User: The target is a rhodanese-like domain-containing protein from Ruminococcus, possibly just one domain of it.

Target sequence: MSELEMISAKMLDAYRKRNDTLLIDLRSAEEYFRYHIPGARHIDYEDTEALFGLPKNKEIILYCERGASSMARAKEMAKSGYNVKSMIGGIHAYRADASH

Starting antibody Fv, with heavy (HC) and light (LC) chains each numbered sequentially: VH: DVQLQESGPSLVKPSQTLSLTCSVTGDSIANGSWSWIRKFPGNRLEYMGYVEHDGETVYNPSLKSRISITRDTSKNQYYLDLNSVTTEDTATYYCANGGSEYWGQGTLVTVSA VL: DIVLTQSPATLSVTPGNSVSLSCRASQSVNKYLHWYQQKSHESPRLLIKYASTRASGIPSRFRGRGRGTRFRLSINSVETEDFGMYFCQQLSPDISTFGGGTKLEIK

Structure prediction before any mutation:
């Protein structure tokens, strides 16, 4: 099986600040509005119509709570020709980073 | 059970800075985003801004030159500073969590000479 | 800014009758809309979160529906404690906004 494109929590801040990048939070709406990574947009994990409606000419970075759900969706989107990465360890790892 | 409580002066003179504190219990403020909302006489609600879990802020553009929201995670408190107030800033001020599910009881601040 | 327009501004009802309150958004807010009740000298009380989910402790006579730009709050068999102001709020990663409110009053 091909290896997914993955990104560490430490690298995320450089990527999320680029204007050709979309950062997508796949957690529930309640979780997203309680807190999220700055600049993230919300798309429910189950809303595949919205996910596969994203532009293919942008770099898409997906995250969830701990990384498993975002990895699964990133695999599917990569097979469909999207430029997509999943963040290792999810927002949990992002918040545990000393710089956050 | 998240609980929020506003504190600060109830009377502020024009041109001064309005400073309020929100004390949070039942959760760490490092684990969420936290907002300030005000209600004017006449029942109009205005979302003023919020501070994210990493300390970044988002402010209502109508207030951007005058508003500052800060926090102290060691005290589990976050703060509102609103500079150069006028009588039009008289309102009941609420703190609330991200998602606006939990609100404080509100504190009336009157701006008067 | 996303503008929320609530209608009617005032709704007079006899207890026991049912009512429906409207909130319209100037652009789509998906399901990210809350409904609040606020009585004089109290903080807002969350009734419905995310368009249709009742908040904890809210009686089943309160029901929300809608998605996108059109939302309604229904109150079946209005009780005397239900009179007061009702607000909708859209949630946004930028700045959230509120509707102007509907006053529910006794007929």
């Amino acid at each position: 099986m091909s290896e997914l494109e993955m990104i560490s929590a430490k690298m995320l801040d450089a990527y999320r600040k680029r204007n050709d990048t979309l950062l997508i939070d796949l957690r529930s709406a309640e979780e997203y509005f309680r807190y999220h990574i700055p600049g993230a947009r919300h798309i429910d994990y189950e809303d595949t119509e919205a996910l596969f409606g994203l532009p293919k000419n942008k770099e898409i970075i997906l995250y969830c709570e701990r990384g498993a759900s975002s990895m699964a969706r990133a695999k599917e989107m990569a097979k469909s020709g999207y430029n997509v990465k999943s963040m290792i360890g999810g927002i949990h790892a992002y918040r545990a980073d000393a710089s956050h | 059970d998240v609980q929020l409580q506003e504190s600060g002066p109830s009377l502020v003179k024009p041109s001064q800075t309005l400073s309020l504190t929100c004390s949070v219990t039942g959760d760490s403020i490092a684990n969420g985003s936290w907002s300030w909302i005000r209600k004017f006489p006449g029942n109009r609600l205005e979302y003023m801004g919020y501070v994210e879990h990493d300390g970044e802020t988002v402010y209502n553009p109508s207030l951007k030159s005058r508003i500052s929201i800060t926090r102290d995670t060691s005290k589990n408190q976050y703060y509102l500073d609103l500079n150069s107030v006028t009588t039009e800033d008289t309102a009941t001020y609420y703190c609330a969590n991200g998602g606006s599910e939990y609100w404080g009881q509100g504190t009336l601040v009157t701006v008067s000479a | 800014d996303i503008v929320l327009t609530q209608s009617p501004a005032t709704l007079s009802v006899t207890p026991g009758n049912s009512v429906s309150l409207s909130c319209r958004a100037s652009q789509s807010v998906n399901k990210y809309l809350h409904w609040y009740q606020q009585k004089s000298h109290e903080s807002p009380r969350l009734l419905i979160k995310y368009a249709s989910t009742r908040a904890s402790g809210i009686p089943s006579r309160f029901r929300g529906r809608g998605r996108g730009t059109r939302f309604r709050l229904s109150i079946n068999s209005v009780e005397t404690e239900d009179f007061g102001m009702y607000f909708c709020q859209q949630l946004s990663p930028d700045i959230s906004t509120f509707g102007g409110g509907t006053k529910l009053e006794i007929k």

Advisor: All the structures and effects here are computed predictions of the binding interface, not measurements.

User: In the first trial, how is predicted binding affected by mutating LC lysine 31 to tyrosine, in CDR-L1?

Advisor: Very positively. The lysine forms a salt bridge with target Asp44. Tyrosine hydrogen-bonds to that aspartate instead and lies against both it and target Ala29, so the ring probably adds a close fit while keeping a polar partner. Elsewhere, HC Ala30, HC His53 and LC Pro93 pick up contacts. This variant becomes the parent for the next mutation.

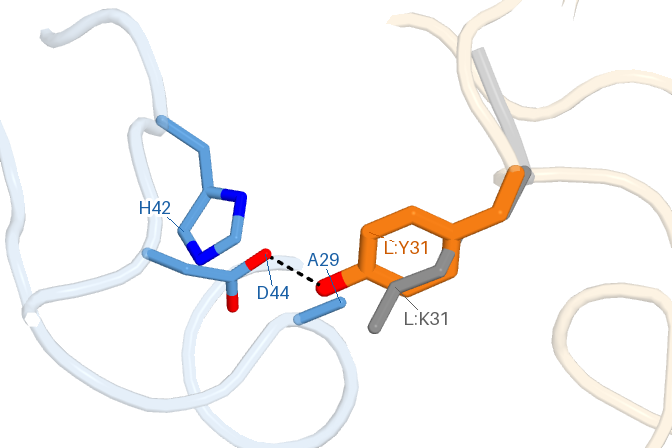
LC lysine 31 (gray, old side chain) to tyrosine (orange, new), with target Ala29, His42 and Asp44 in blue. In every panel, a dashed line is a polar contact in that particular model; some don't hold up in repeat predictions, and the text doesn't count them.

User: Does HC histidine 53 to tyrosine, in CDR-H2, push the predicted affinity up or down?

Advisor: Neither direction, it seems. Both rings rest against target Tyr35 and Arg95, which may be what counts here. The histidine's hydrogen bond to the target His36 backbone disappears, as does HC Asp54's contact with target Pro38, at no evident cost. The parent stays.

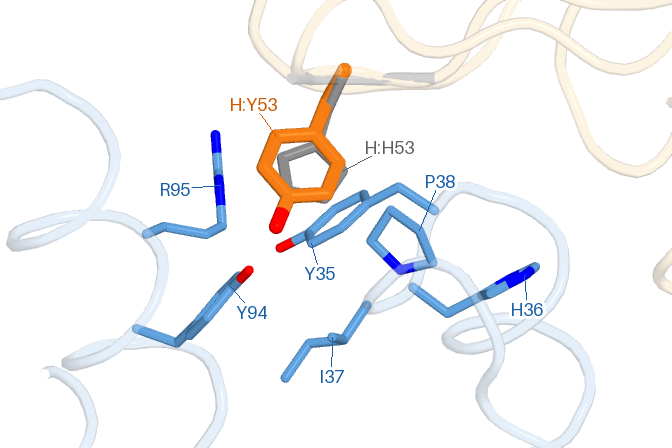
HC histidine 53 to tyrosine, with target Tyr35, His36, Pro38 and Arg95.

User: Would HC glycine 98 to leucine, in CDR-H3, damage the interface?

Advisor: Yes, predicted binding suffers. Glycine only grazes target Phe33, and leucine does little more than brush Phe33 and His36. HC His53 gains contacts, but HC Ser33 loses its hydrogen bonds to the target Arg34 backbone, and HC Ala30 loses its bond to target Arg95. Leucine may unsettle its neighbours without offering much in return, so it is dropped.

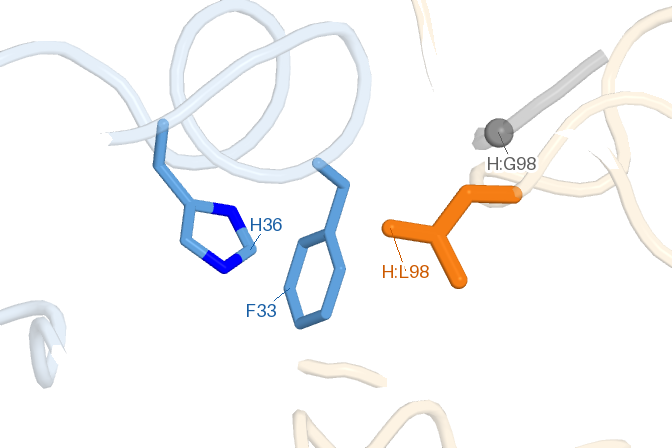
HC leucine in place of glycine 98, beside target Phe33 and His36.

User: What is the expected affinity change for HC glutamate 101 to lysine, also in CDR-H3?

Advisor: A decrease. The glutamate sits close to the like-charged target Glu30, but it also forms a salt bridge with target Arg34. Lysine makes no lasting contact with the target, although HC Asp27 and Asn31 now engage Arg34. A positive charge near that arginine is probably a poor match. Glutamate stays.

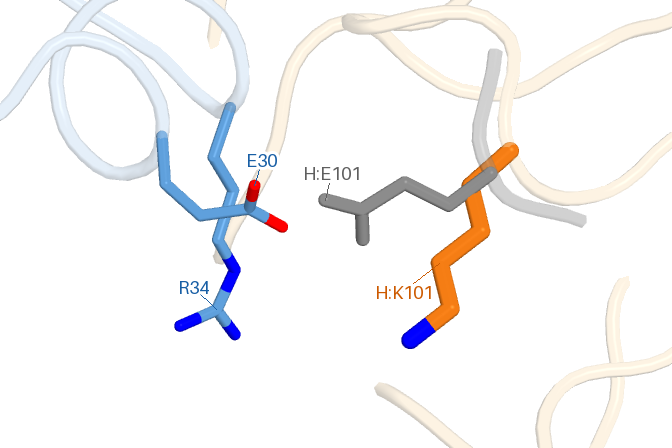
HC glutamate 101 to lysine, with target Glu30 and Arg34.

User: How does modelled binding respond to HC glutamate 52 to tyrosine, in CDR-H2?

Advisor: Positively. The glutamate touches target Tyr35 and hydrogen-bonds to the His36 backbone. Tyrosine settles against target His36 and Pro38, with a hydrogen bond to the histidine. Rings stack well against histidine and proline, which plausibly outweighs the hydrogen bonds lost at HC Ala30 and Ser33. HC His53 also trades target Arg95 for Pro38. This is the new parent, carrying HC Tyr52 and LC Tyr31.

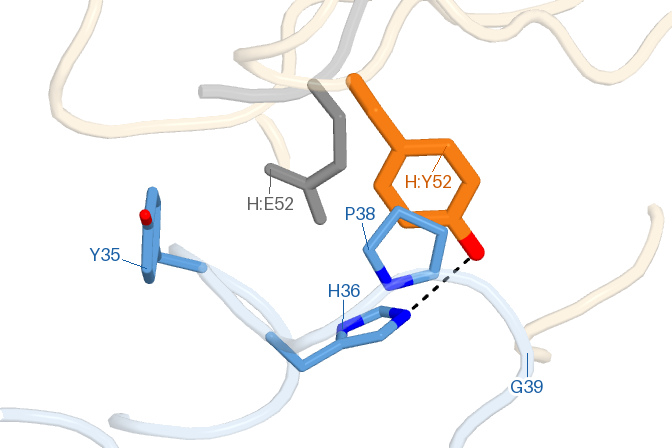
HC glutamate 52 to tyrosine, with target Tyr35, His36 and Pro38.

User: Which way does LC asparagine 30 to lysine, in CDR-L1, move the computed affinity?

Advisor: Neither way, apparently. The asparagine has no persistent target contact, and lysine only skims target His42, Ile43 and Asp47. No salt bridge forms with the aspartate, so the added charge seems to go unused. The parent is unchanged.

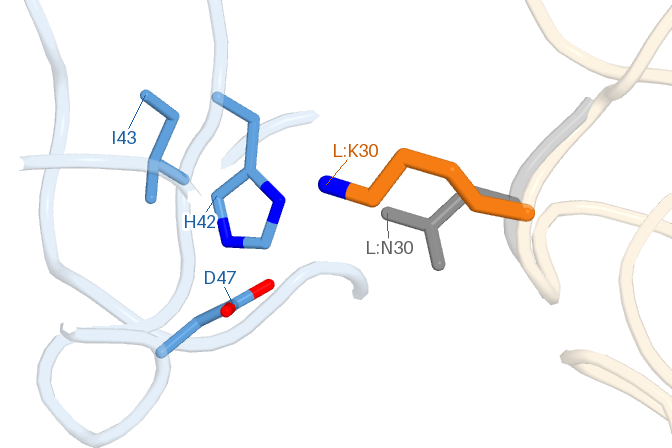
LC asparagine 30 to lysine, near target His42, Ile43 and Asp47.

User: Is HC tyrosine 52 to phenylalanine predicted to harm the interface?

Advisor: No, binding likely holds. Removing the hydroxyl removes the hydrogen bond to target His36, but the ring still lies against His36 and Pro38. That suggests the earlier gain over glutamate comes mainly from the ring. With no advantage to phenylalanine, tyrosine stays.

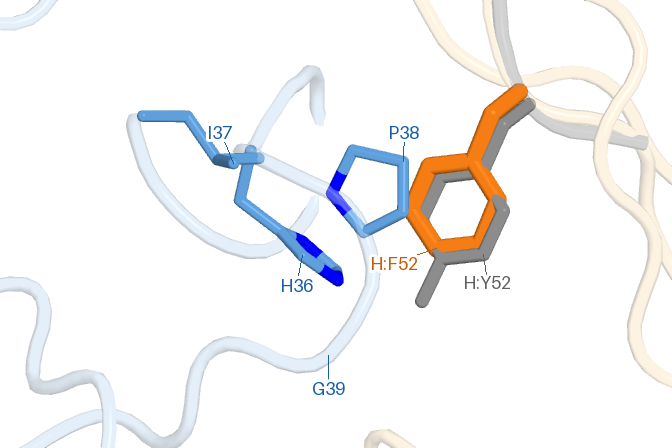
HC tyrosine 52 to phenylalanine, with target His36 and Pro38.

User: What affinity change is expected from HC glycine 98 to tyrosine?

Advisor: None to speak of. Tyrosine makes real contact with target Phe33 and His36, and HC Tyr52 gains a hydrogen bond to the target Gly39 backbone. However, the backbone bonds from HC Ser33 to target Arg34 and from HC Gly99 to target Phe33 are lost, along with HC Glu101's packing against Arg34. Gains and losses may cancel, and glycine is retained.

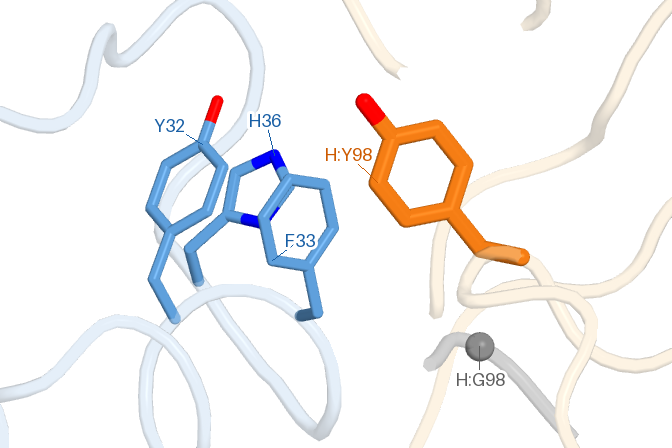
HC glycine 98 to tyrosine, with target Tyr32, Phe33 and His36.

User: What does HC alanine 30 to phenylalanine, in CDR-H1, do to predicted binding?

Advisor: Nothing much. Alanine just brushes target Tyr35, whereas phenylalanine reaches target Arg95 and the terminal His100. HC Ser33 regains a hydrogen bond, while HC His53 loses touch with target Pro38. Chain ends are often mobile, so contact there may be worth little. The mutation is not kept.

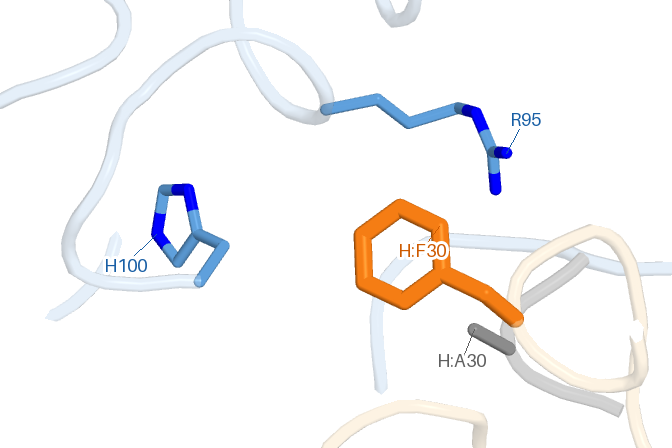
HC alanine 30 to phenylalanine, with target Arg95 and His100.

User: Would HC glycine 98 to threonine raise or lower the modelled affinity?

Advisor: Neither, it seems. Like glycine, threonine only grazes target Phe33. The backbone bond between HC Ser33 and target Arg34 disappears, as it does with leucine and tyrosine, so that loss alone cannot explain why only leucine fares worse. None of these replacements beats glycine, which stays.

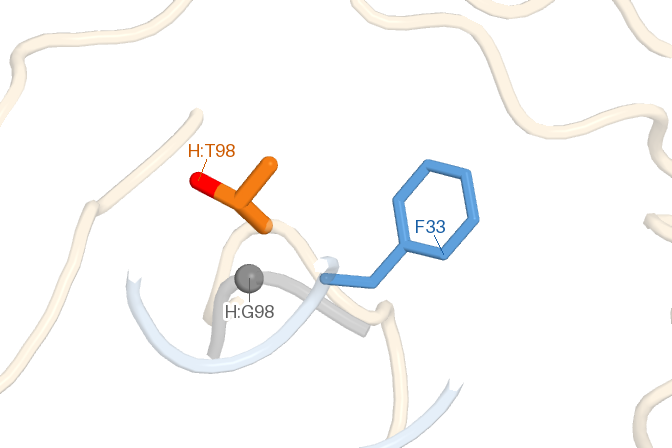
HC glycine 98 to threonine, beside target Phe33.

User: Does HC glutamate 101 to glutamine weaken the predicted interface?

Advisor: No, binding likely holds. Glutamine swaps the salt bridge and packing with target Arg34 for a hydrogen bond, and removes the repulsion from target Glu30. Taken with the lysine result, this suggests that the position needs a partner for Arg34, though not necessarily a charged one. The parent keeps glutamate.

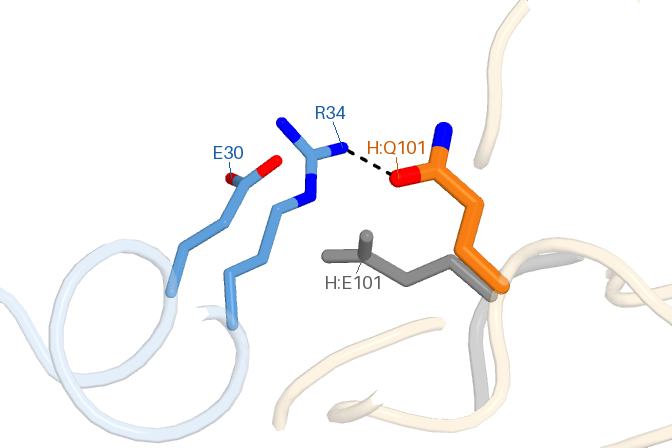
HC glutamate 101 to glutamine, with target Glu30 and Arg34.

User: What is the expected affinity change for the LC tyrosine 31 to methionine variant?

Advisor: A large decrease. Methionine holds on to neither target Ala29 nor Asp44. Farther off, HC Gly99 loses its backbone bond to target Phe33, and HC Glu101 its packing against target Arg34. A flexible, nonpolar side chain apparently cannot replace a rigid ring tipped with a hydrogen-bond donor. Tyrosine remains.

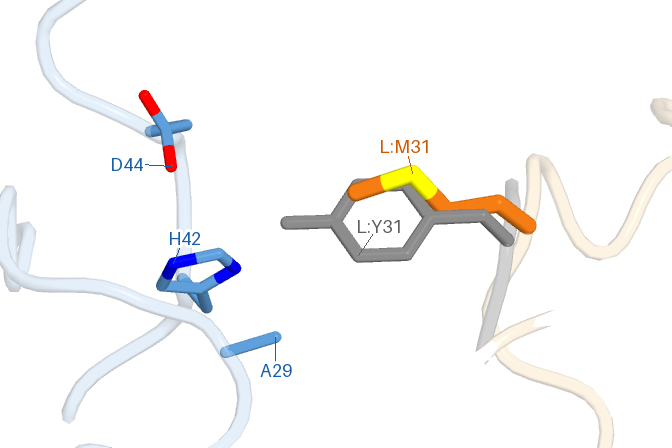
LC tyrosine 31 to methionine, with target Ala29, His42 and Asp44.

User: How is computed binding affected by HC asparagine 31 to tyrosine, in CDR-H1?

Advisor: Negatively. Asparagine lightly touches target Arg34, Tyr35 and Arg95, while tyrosine brushes only Arg95. The larger ring finds no surface to settle on, but such faint contacts don't really explain the decline. The parent stands.

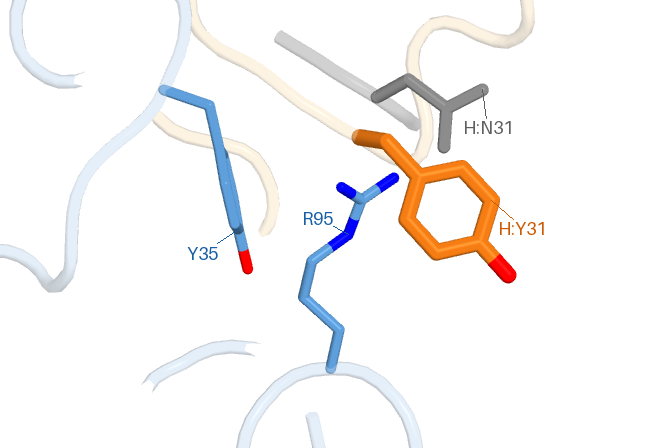
HC asparagine 31 to tyrosine, with target Tyr35 and Arg95.

User: Does LC leucine 91 to alanine, in CDR-L3, send the predicted affinity up or down?

Advisor: Sharply down. The leucine presses against target Phe33, as do LC Tyr32 and Tyr50. With alanine, the complex cannot be modelled reliably, so its contacts are unknown. A methyl group is probably too small to complete the hydrophobic enclosure around Phe33. Leucine is kept.

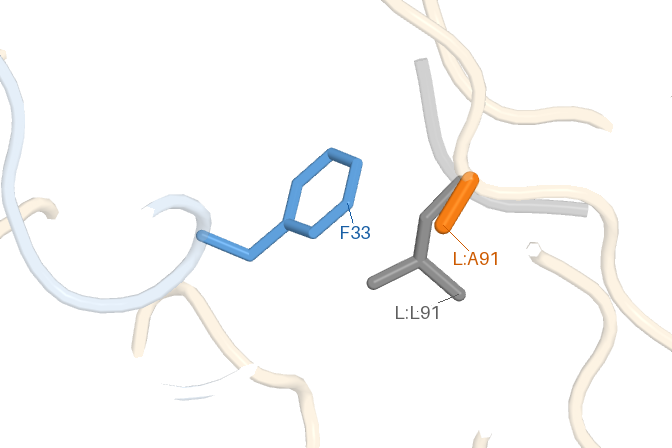
LC leucine 91 to alanine, laid onto the parent's pose beside target Phe33.

User: Would LC tyrosine 31 to asparagine damage the interface?

Advisor: Yes, binding is predicted to suffer, though less than with methionine. Asparagine can donate hydrogen bonds, but it is probably too short to reach target Asp44 or cover Ala29, and it keeps no stable contact. Polarity alone seems insufficient, so tyrosine stays.

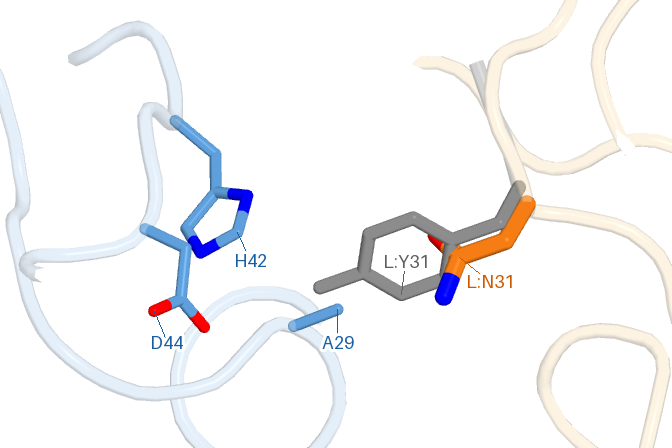
LC tyrosine 31 to asparagine, with target Ala29, His42 and Asp44.

User: What should be expected for affinity with HC glycine 32 to serine, in CDR-H1?

Advisor: No appreciable change. Glycine skims target Arg34 and Tyr35, while serine hydrogen-bonds to the Arg34 backbone. LC Asp94 also gains a salt bridge with target Arg41. These bonds bring no clear benefit, perhaps because the polar groups must give up bonds to water to form them. Glycine is retained.

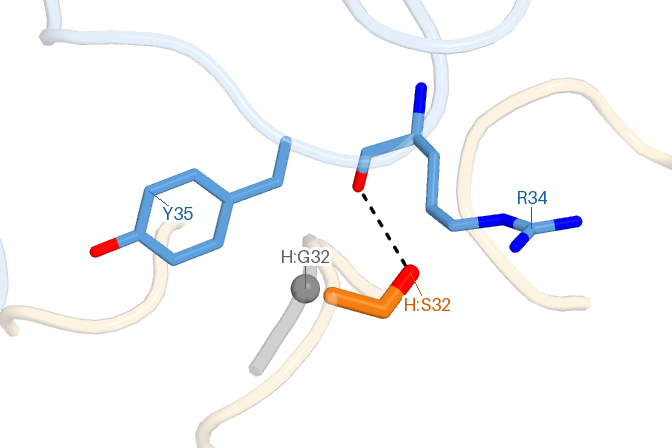
HC glycine 32 to serine, with target Arg34 and Tyr35.

User: How does predicted binding fare with LC tyrosine 32 to asparagine, in CDR-L1?

Advisor: Very badly. The tyrosine lies against target Ala29, Phe33 and His42, and hydrogen-bonds to both the side chain and backbone of His42. The asparagine variant has no dependable binding pose. A short amide presumably cannot supply either the ring's surface or its reach. The mutation is discarded.

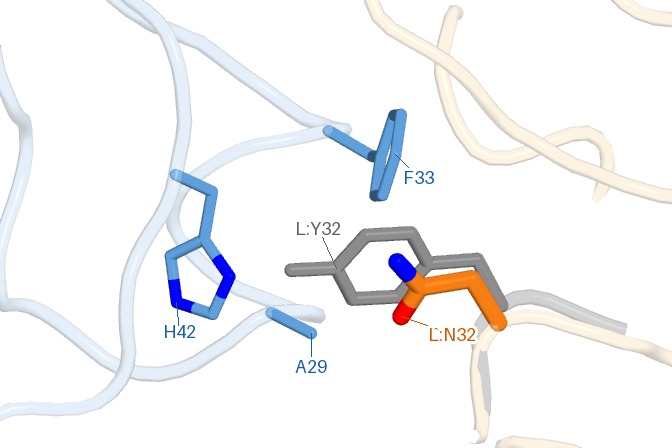
LC tyrosine 32 to asparagine, overlaid on the parent's pose with target Ala29, Phe33 and His42.

User: Does LC tyrosine 50 to phenylalanine, in CDR-L2, shift the modelled affinity up or down?

Advisor: Neither direction, it seems. Both rings cover target Ala29, Glu30 and Phe33, so the hydroxyl appears dispensable. The parent stays as it is.

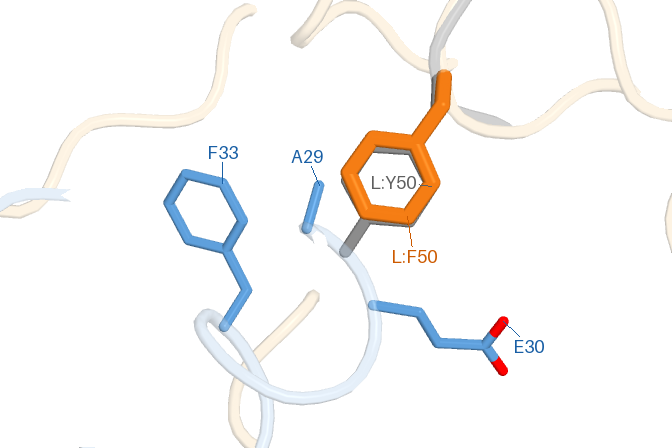
LC tyrosine 50 to phenylalanine, with target Ala29, Glu30 and Phe33.

User: Which design comes out best overall?

Advisor: The one combining LC lysine 31 to tyrosine with HC glutamate 52 to tyrosine. It is predicted to bind far better than the starting antibody, and its interface is modelled with confidence.

Final sequence: VH: DVQLQESGPSLVKPSQTLSLTCSVTGDSIANGSWSWIRKFPGNRLEYMGYVYHDGETVYNPSLKSRISITRDTSKNQYYLDLNSVTTEDTATYYCANGGSEYWGQGTLVTVSA VL: DIVLTQSPATLSVTPGNSVSLSCRASQSVNYYLHWYQQKSHESPRLLIKYASTRASGIPSRFRGRGRGTRFRLSINSVETEDFGMYFCQQLSPDISTFGGGTKLEIK

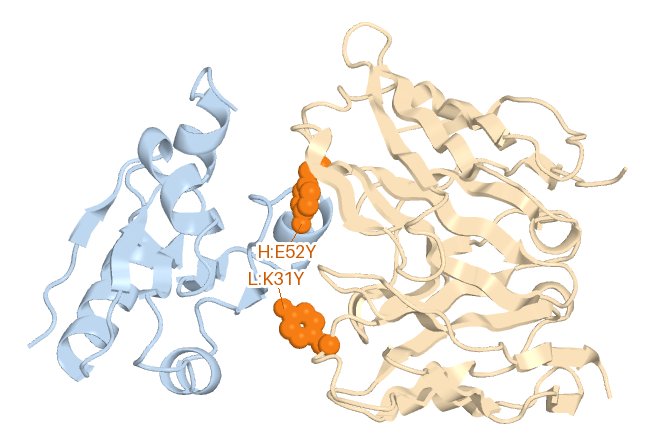
The whole final complex, with the target pale blue, the binder pale orange and the side chains that differ from the start as orange spheres.

User: What does this target want from a binder?

Advisor: The predictions favor aromatic and hydrophobic cover for the target's helical Ala29 and Phe33. That means tyrosine at LC 32, which also bonds to target His42, a bulky nonpolar residue like leucine at LC 91, and tyrosine or phenylalanine at LC 50. At LC 31 they favor tyrosine, which spans target Ala29 and Asp44. The target loop holding His36 and Pro38 suits a ring at HC 52, with or without a hydroxyl, and histidine or tyrosine serves at HC 53.

Around these, target Arg34 pairs with glutamate or glutamine at HC 101. The best model also has salt bridges from HC Asp54 and Glu56 to target Arg16 and from LC Lys49 to target Glu30, plus backbone bonds from HC Ser33 and Gly99, though none of these residues is mutated directly.

The predictions argue most strongly against shrinking LC Tyr32 or Leu91, or giving up the ring at LC 31. They also disfavor lysine at HC 101, leucine at HC 98 and tyrosine at HC 31. Extra contacts at LC 30, HC 30 or HC 32 bring no clear predicted gain.